Engineer: The target is a DUF1858 domain-containing protein from Planctomycetia, and the binder is a nanobody, numbered sequentially along its chain.

Target sequence: MVCDEDHSIPDWILEHPETMPVFEELGFDVTCGGRYLRYVALQNGHQIDDVMRKLETAISKRRTSTENSDTLSSND

Starting nanobody: QVQLVESGGGSVQAGGSLRLSCAASGRTENLYGDAWFRQAPGKERENVAVIMVSNGIPYYAESVKGRFTISRDNAKNTVYLQMNSLKPEDTAVYYCAAMLPYYDPGSDPDFEYYWGQGTQVTVSS

Predicted complex (target, then binder):
């Protein structure tokens, strides 16, 4: 599912669990399944464009690793 | 630095149940959340369920809502997936994933996913 401001916060978290800290930082209700992100942002006094930017940044920084310890890179 | 071991997979007839387990070991002190993914033959891996360590709140894909339950034993660093009312369409390799923070220079913590090797679930009609 492609998430946007017209999806609920639970939908965002399912598809992008790395976005949970953004919602917690903003103080949004992470269980509110019947409301659009746009509406929750408005209720909490946030600009939706700023919220979307934060979410997209969190997604872009996510990594996937199957590597063990970076003992080579720990000298880094 | 996290190892994940899935277990509990197997074969079952449609309508049956299975319980998957995923035990995390290694550097788990900052474990943020756990997820189950699945990948059927010839398909992309898809999100099935997510649970956060801090609050225990679960999230589910629409295709499994009401049939699957994710849960976590924080003391054992083990996540479970109870799968009920299984359908042939649930046939897939199921992977658990652990989400740990890592620090990016000059920014807030970001996250890295670690994956298990997968466990096969086969549901026959």

Analyst: All structures and outcomes here are model predictions, so experiments might show different effects on binding.

Engineer: The first variant changes the binder from M to F at position 52 and I to L at position 57, both in CDR2, and F to Y at position 111 in CDR3. How does it fare?

Analyst: Predicted binding is stronger, and this becomes the working design. F52 keeps methionine's contacts with target P17 and M20 and also reaches I13, so the ring may fill that nonpolar patch better. L57 still rests against target T31. Y111 keeps target P21 and the backbone hydrogen bond with R63, but lets go of E18. No single change can take the credit.

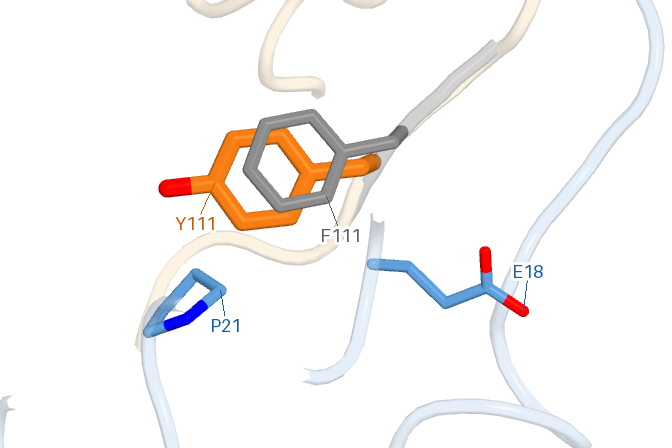
F to Y at position 111 beside target E18 and P21, with the old side chain gray, the new one orange and target residues blue. Throughout, dashed lines are the polar contacts of just the one model drawn; the text goes by what most predictions agree on, which may be fewer bonds.

Engineer: What about G to S at position 33, in CDR1?

Analyst: It scores below the working design. Glycine has no steady target contact, and serine only grazes target P17. Meanwhile, binder Y32 and Y113 lose their hydrogen bonds to target E24 and E18. Even a small side chain here may disturb its surroundings.

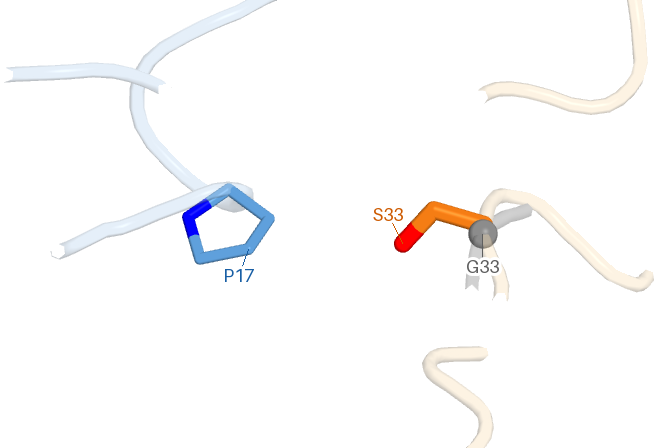
G to S at position 33, with target P17.

Engineer: Suppose we combine Y to L at position 32 in CDR1 with D to E at position 110 and E to Q at position 112 in CDR3.

Analyst: Computed binding goes down. The pose shifts, and L32 keeps target P21 while giving up M20 and the hydrogen bond to E24. Binder positions 110 and 112 still touch target K61 and R63, respectively, but their salt bridges disappear. Any of these changes could be responsible.

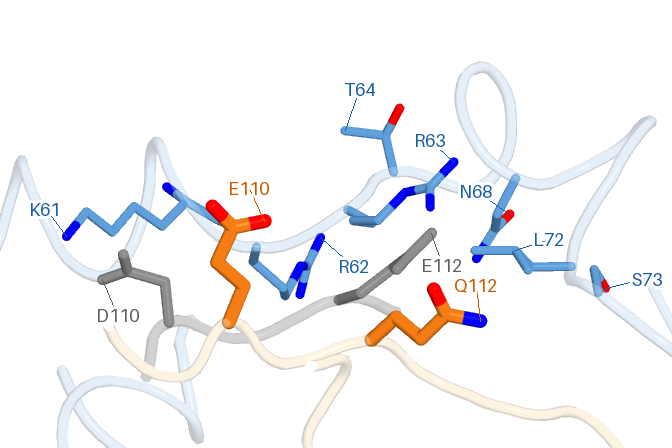
E to Q at position 112 and D to E at position 110, with target K61, R62, R63 and T64 among the residues drawn.

Engineer: And G to S at position 33, P to R at position 109, and D to E at position 110?

Analyst: That variant is far inferior by the score. S33 again just brushes target P17. R109, replacing a proline with no steady contact, brings positive charge near target K61, which may be unfavorable. E110 loses the salt bridge to that lysine, although binder D108 forms one instead. The drop exceeds that for S33 alone, suggesting the CDR3 changes add a cost.

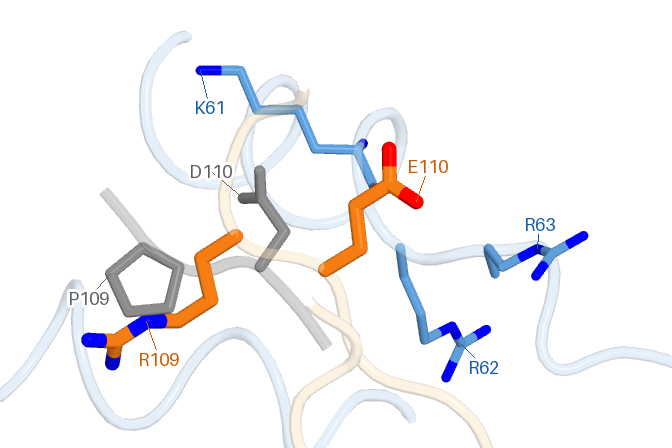
D to E at position 110 and P to R at position 109, with target K61, R62 and R63.

Engineer: What does F to L at position 52 do by itself?

Analyst: Predicted binding is much weaker. Phenylalanine sits against target I13, P17 and M20, whereas leucine hardly reaches them. The pose moves, and binder Y32 loses its hold on target M20, P21 and E24. Being hydrophobic is apparently not enough here, and shape matters too.

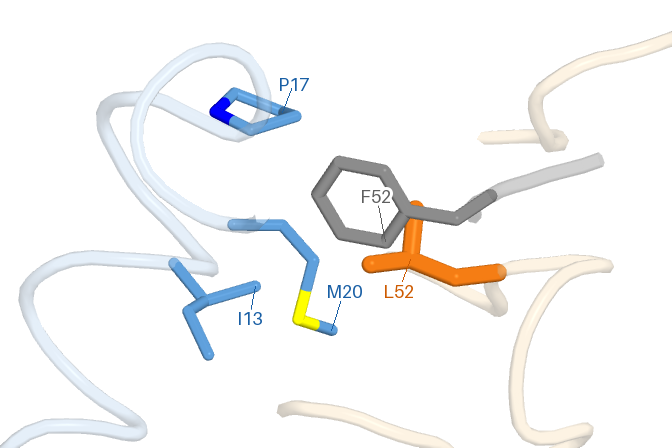
F to L at position 52, with target I13, P17 and M20.

Engineer: How about S to G at position 107, D to E at position 110, and E to Q at position 112?

Analyst: It is less likely to bind, by the model. Binder position 107 has no steady contact either way. The salt bridges to target K61 and R63 vanish again, and Q112 no longer touches target S65. Glutamine lacks the charge and E110 holds it farther out, so poorer charge pairing is plausible, though glycine could also loosen the loop.

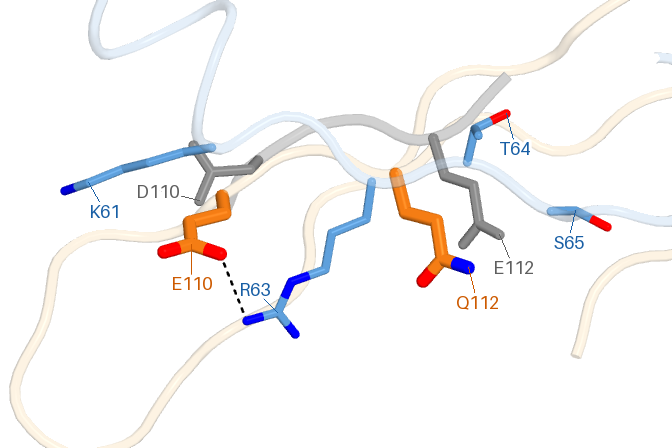
E to Q at position 112 and D to E at position 110, with target K61, R63, T64 and S65.

Engineer: And just E to N at position 112?

Analyst: Computed binding goes down. The shorter, neutral asparagine still touches target R63, but loses the salt bridge and the contact with target S65. Binder D110 also loses its bridge to target K61. This suggests glutamate's charge or reach suits this basic loop.

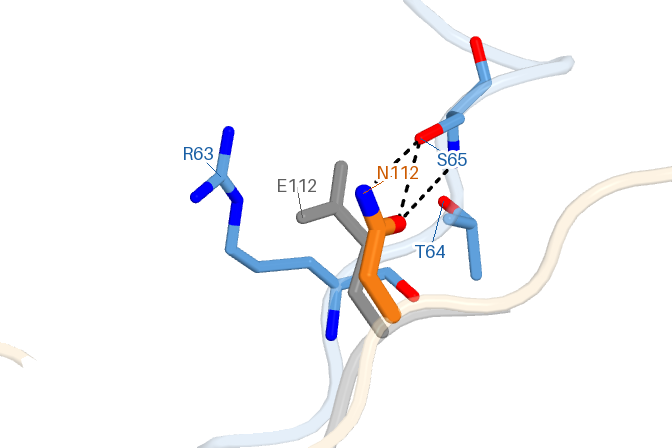
E to N at position 112, with target R63, T64 and S65.

Engineer: What happens with Y to F at position 113, in CDR3?

Analyst: It scores about level with the working design, which keeps its tyrosine. Removing the hydroxyl costs the hydrogen bond to target E18. The ring still lies against target P17 and R62, and the backbone still pairs with R63 and S65, so the hydroxyl appears dispensable.

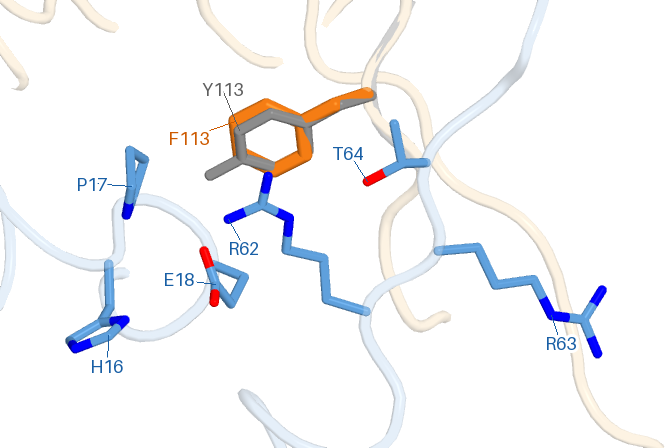
Y to F at position 113, with target H16, P17, E18, R62, R63 and T64.

Engineer: Next is F to L at position 52, with N to T at position 55 and Y to T at position 114.

Analyst: This scores far below the working design. No reliable pose emerges, so the new contacts are unknown. Before the changes, binder N55 lightly touches target M20 and E24, and binder Y114 rests on target S65. L52 is costly alone and could account for the drop, leaving the threonines unjudged.

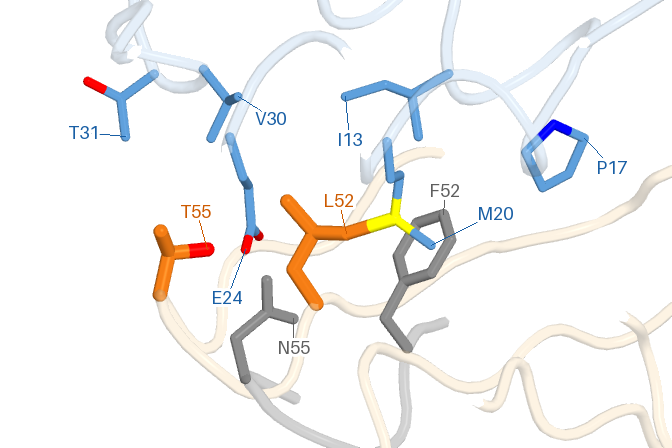
F to L at position 52 and N to T at position 55, with target I13, P17, M20, E24, V30 and T31.

Engineer: What about Y to E at position 111?

Analyst: Computed binding goes down sharply. The backbone bond with target R63 survives, but the side chain leaves target P21 for E18 and R62. Losing a ring against proline and placing an acid beside another acid probably both hurt, despite the nearby arginine.

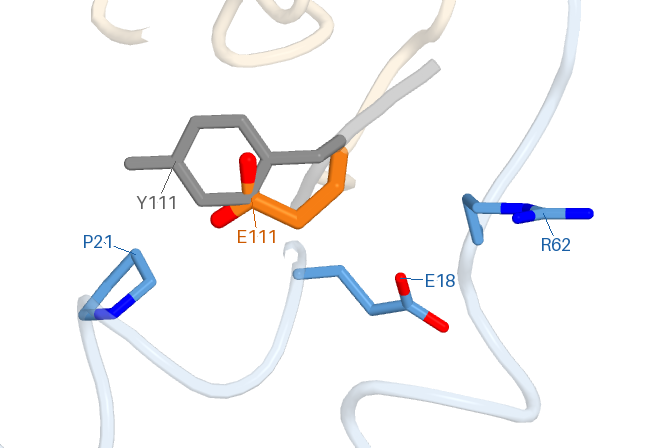
Y to E at position 111, with target E18, P21 and R62.

Engineer: And Y to P at position 32?

Analyst: That is much less likely to bind, by the model. Tyrosine touches target M20 and P21 and hydrogen-bonds to E24, while proline makes no lasting contact. The pose shifts, and binder V50 loses target P17. Proline's constrained backbone may also reshape CDR1.

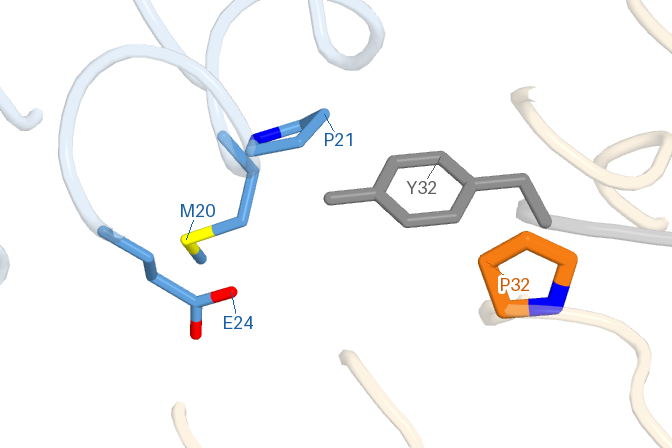
Y to P at position 32, with target M20, P21 and E24.

Engineer: Take V to I at position 50, D to N at position 110, and Y to R at position 113.

Analyst: The variant is far inferior by the score, with no trustworthy pose. Binder V50 normally contacts target L14 and P17, where isoleucine might crowd. N110 removes the charge that pairs with target K61, and R113 would put a positive charge where a ring meets target R62. These possible causes cannot be separated.

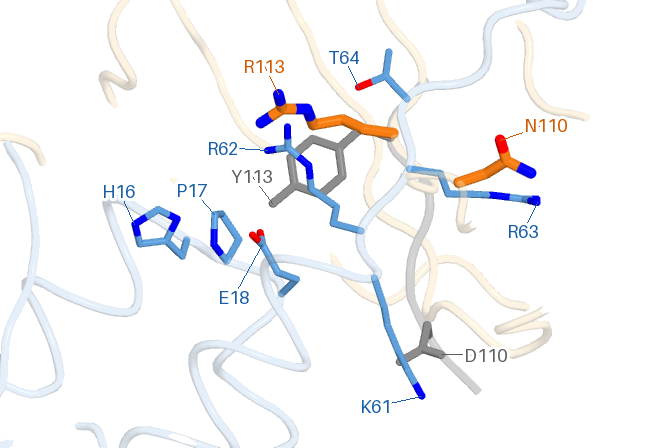
Y to R at position 113 and D to N at position 110, laid onto the working design's pose, with target P17, E18, K61 and R62 among the residues drawn.

Engineer: How does M to K at position 99, in CDR3, fare?

Analyst: Predicted binding is far weaker, and the model cannot place the binder with confidence. Methionine lies against target P17 and E18. Lysine might seem a partner for that glutamate, but the cost of burying a charge beside the proline may outweigh any attraction.

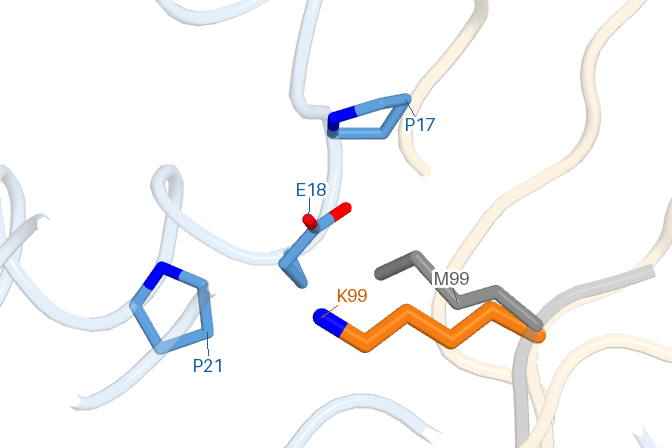
M to K at position 99, laid onto the working design's pose, with target P17, E18 and P21.

Engineer: What about Y to D at position 59, in CDR2?

Analyst: It scores far below the working design and gives no dependable pose. Tyrosine covers target P10, I13 and M20 and hydrogen-bonds to the backbone of V30. A short, charged aspartate probably can neither cover that nonpolar surface nor reach the backbone.

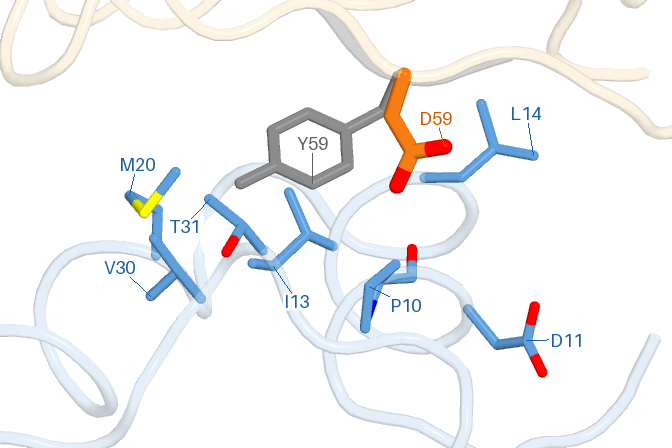
Y to D at position 59, laid onto the working design's pose, with target P10, D11, I13, L14, M20, V30 and T31.

Engineer: And Y to L at position 32 on its own?

Analyst: It is superior by the score and becomes the working design. Leucine keeps target P21 but gives up M20 and the hydrogen bond to E24, while binder Y59 gains contact with target L14. The contacts do not clearly explain the gain, though a smaller side chain may let the binder settle better. The earlier drop with L32 therefore seems tied to the accompanying changes at positions 110 and 112.

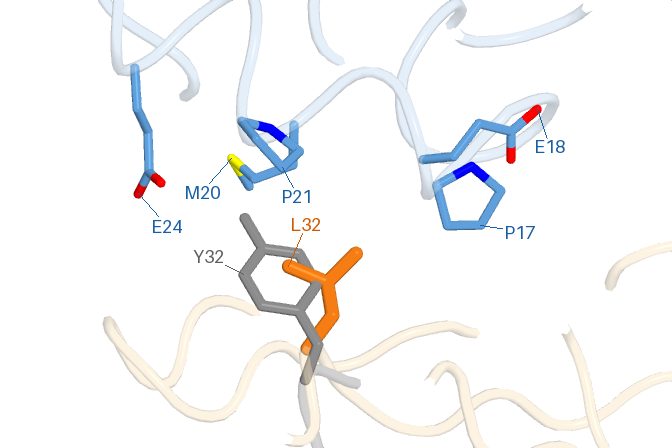
Y to L at position 32, with target P17, E18, M20, P21 and E24.

Engineer: From there, what about L to V at position 32, D to A at position 110, and Y to H at position 113?

Analyst: Computed binding goes down steeply, and no convincing pose is found. Shorter side chains at 32 and 110 may fall short of target P21 and K61, and histidine offers a smaller, more polar ring to target P17 and R62. Which matters most is unresolved.

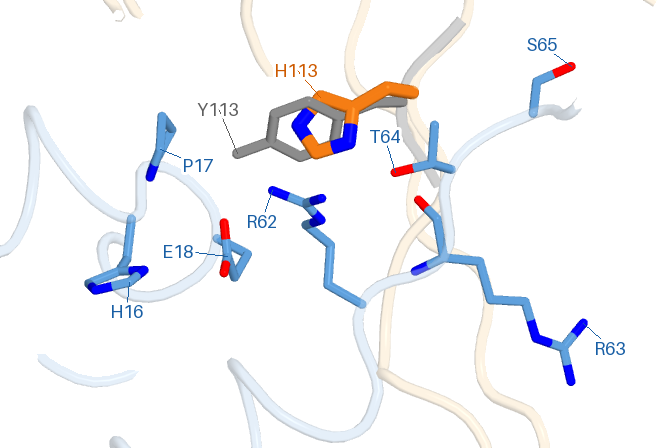
Y to H at position 113, laid onto the working design's pose, with target P17, E18 and R62 among the residues drawn.

Engineer: And Y to N at position 113 alone?

Analyst: It is far less likely to bind, by the model. Asparagine hydrogen-bonds to target R62, but loses the contact with P17, the bond to E18 and the backbone pairing with R63 and S65. Since phenylalanine is tolerated, the ring probably helps hold this stretch of CDR3 in place.

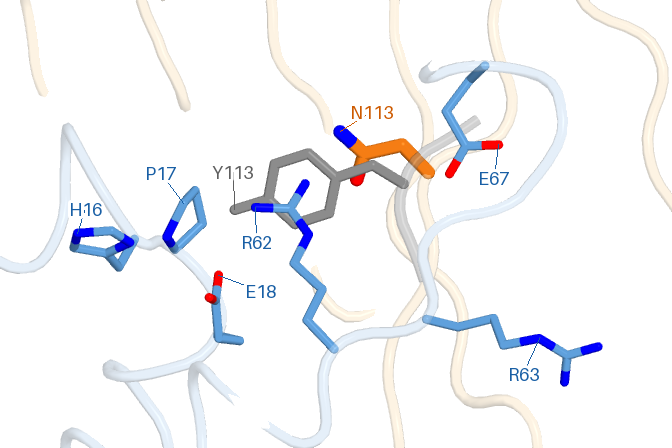
Y to N at position 113, with target H16, P17, E18, R62, R63 and E67.

Engineer: What does F to V at position 52 give?

Analyst: Much weaker predicted binding. Valine keeps target M20 but loses I13 and P17. The binder shifts, and its Y111 comes away from target P21. As with leucine, the branched side chain seems unable to fill the ring's space.

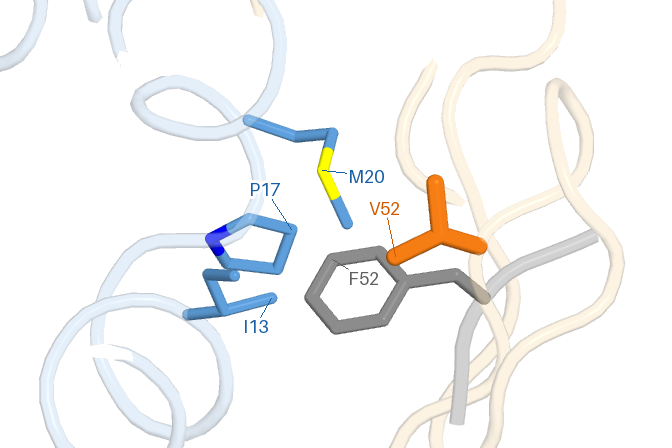
F to V at position 52, with target I13, P17 and M20.

Engineer: And F to W at position 52?

Analyst: That scores far below the working design, with no credible pose. Tryptophan is aromatic too, but may be too bulky for phenylalanine's place among target I13, P17 and M20.

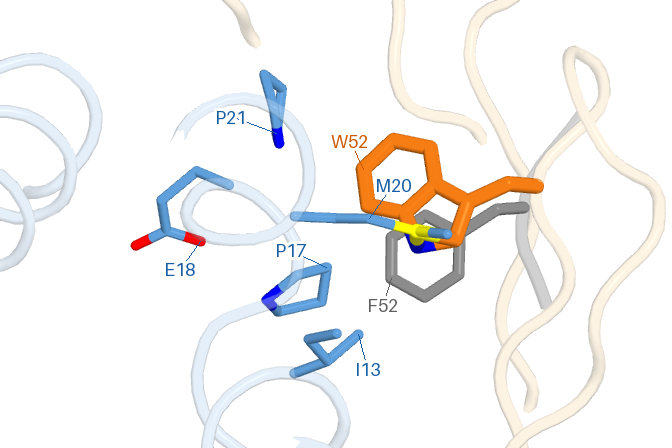
F to W at position 52, laid onto the working design's pose is not assumed here, with target I13, P17, E18, M20 and P21.

Engineer: Which design is best overall?

Analyst: The working design with L32, F52, L57 and Y111. It scores far above the start, and its predicted interface is moderately confident.

Final sequence: QVQLVESGGGSVQAGGSLRLSCAASGRTENLLGDAWFRQAPGKERENVAVIFVSNGLPYYAESVKGRFTISRDNAKNTVYLQMNSLKPEDTAVYYCAAMLPYYDPGSDPDYEYYWGQGTQVTVSS

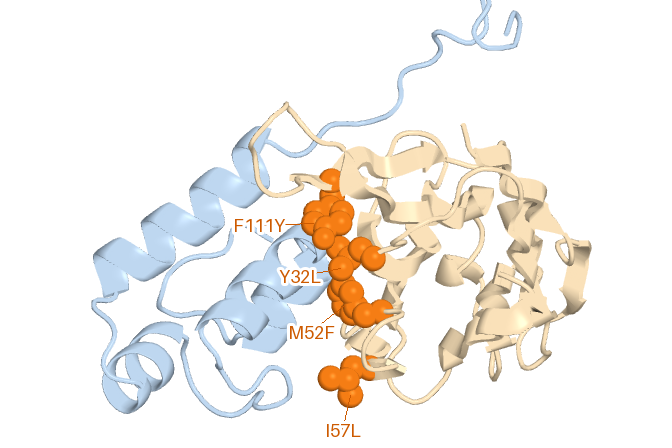
The final complex, with the target pale blue, the binder pale orange and side chains that differ from the start as orange spheres.

Engineer: So what does this target want from a binder?

Analyst: The predictions favor closely fitted cover for its nonpolar helical surface: phenylalanine at binder position 52 against target I13, P17 and M20, tyrosine at 59 over P10, I13, L14 and M20, methionine at 99 against P17, and leucine at 32 against P21.

Along the target's loop from R62 to S65, they favor backbone pairing supported by aromatic residues at binder positions 111 and 113, with tyrosine or phenylalanine serving at 113. They also favor keeping binder D110 and E112 near target K61 and R63, although those salt bridges are absent from the final model.

They disfavor charges at binder positions 59, 99 and 111, leucine, valine or tryptophan at 52, proline at 32, serine at 33, and losing the ring at 113.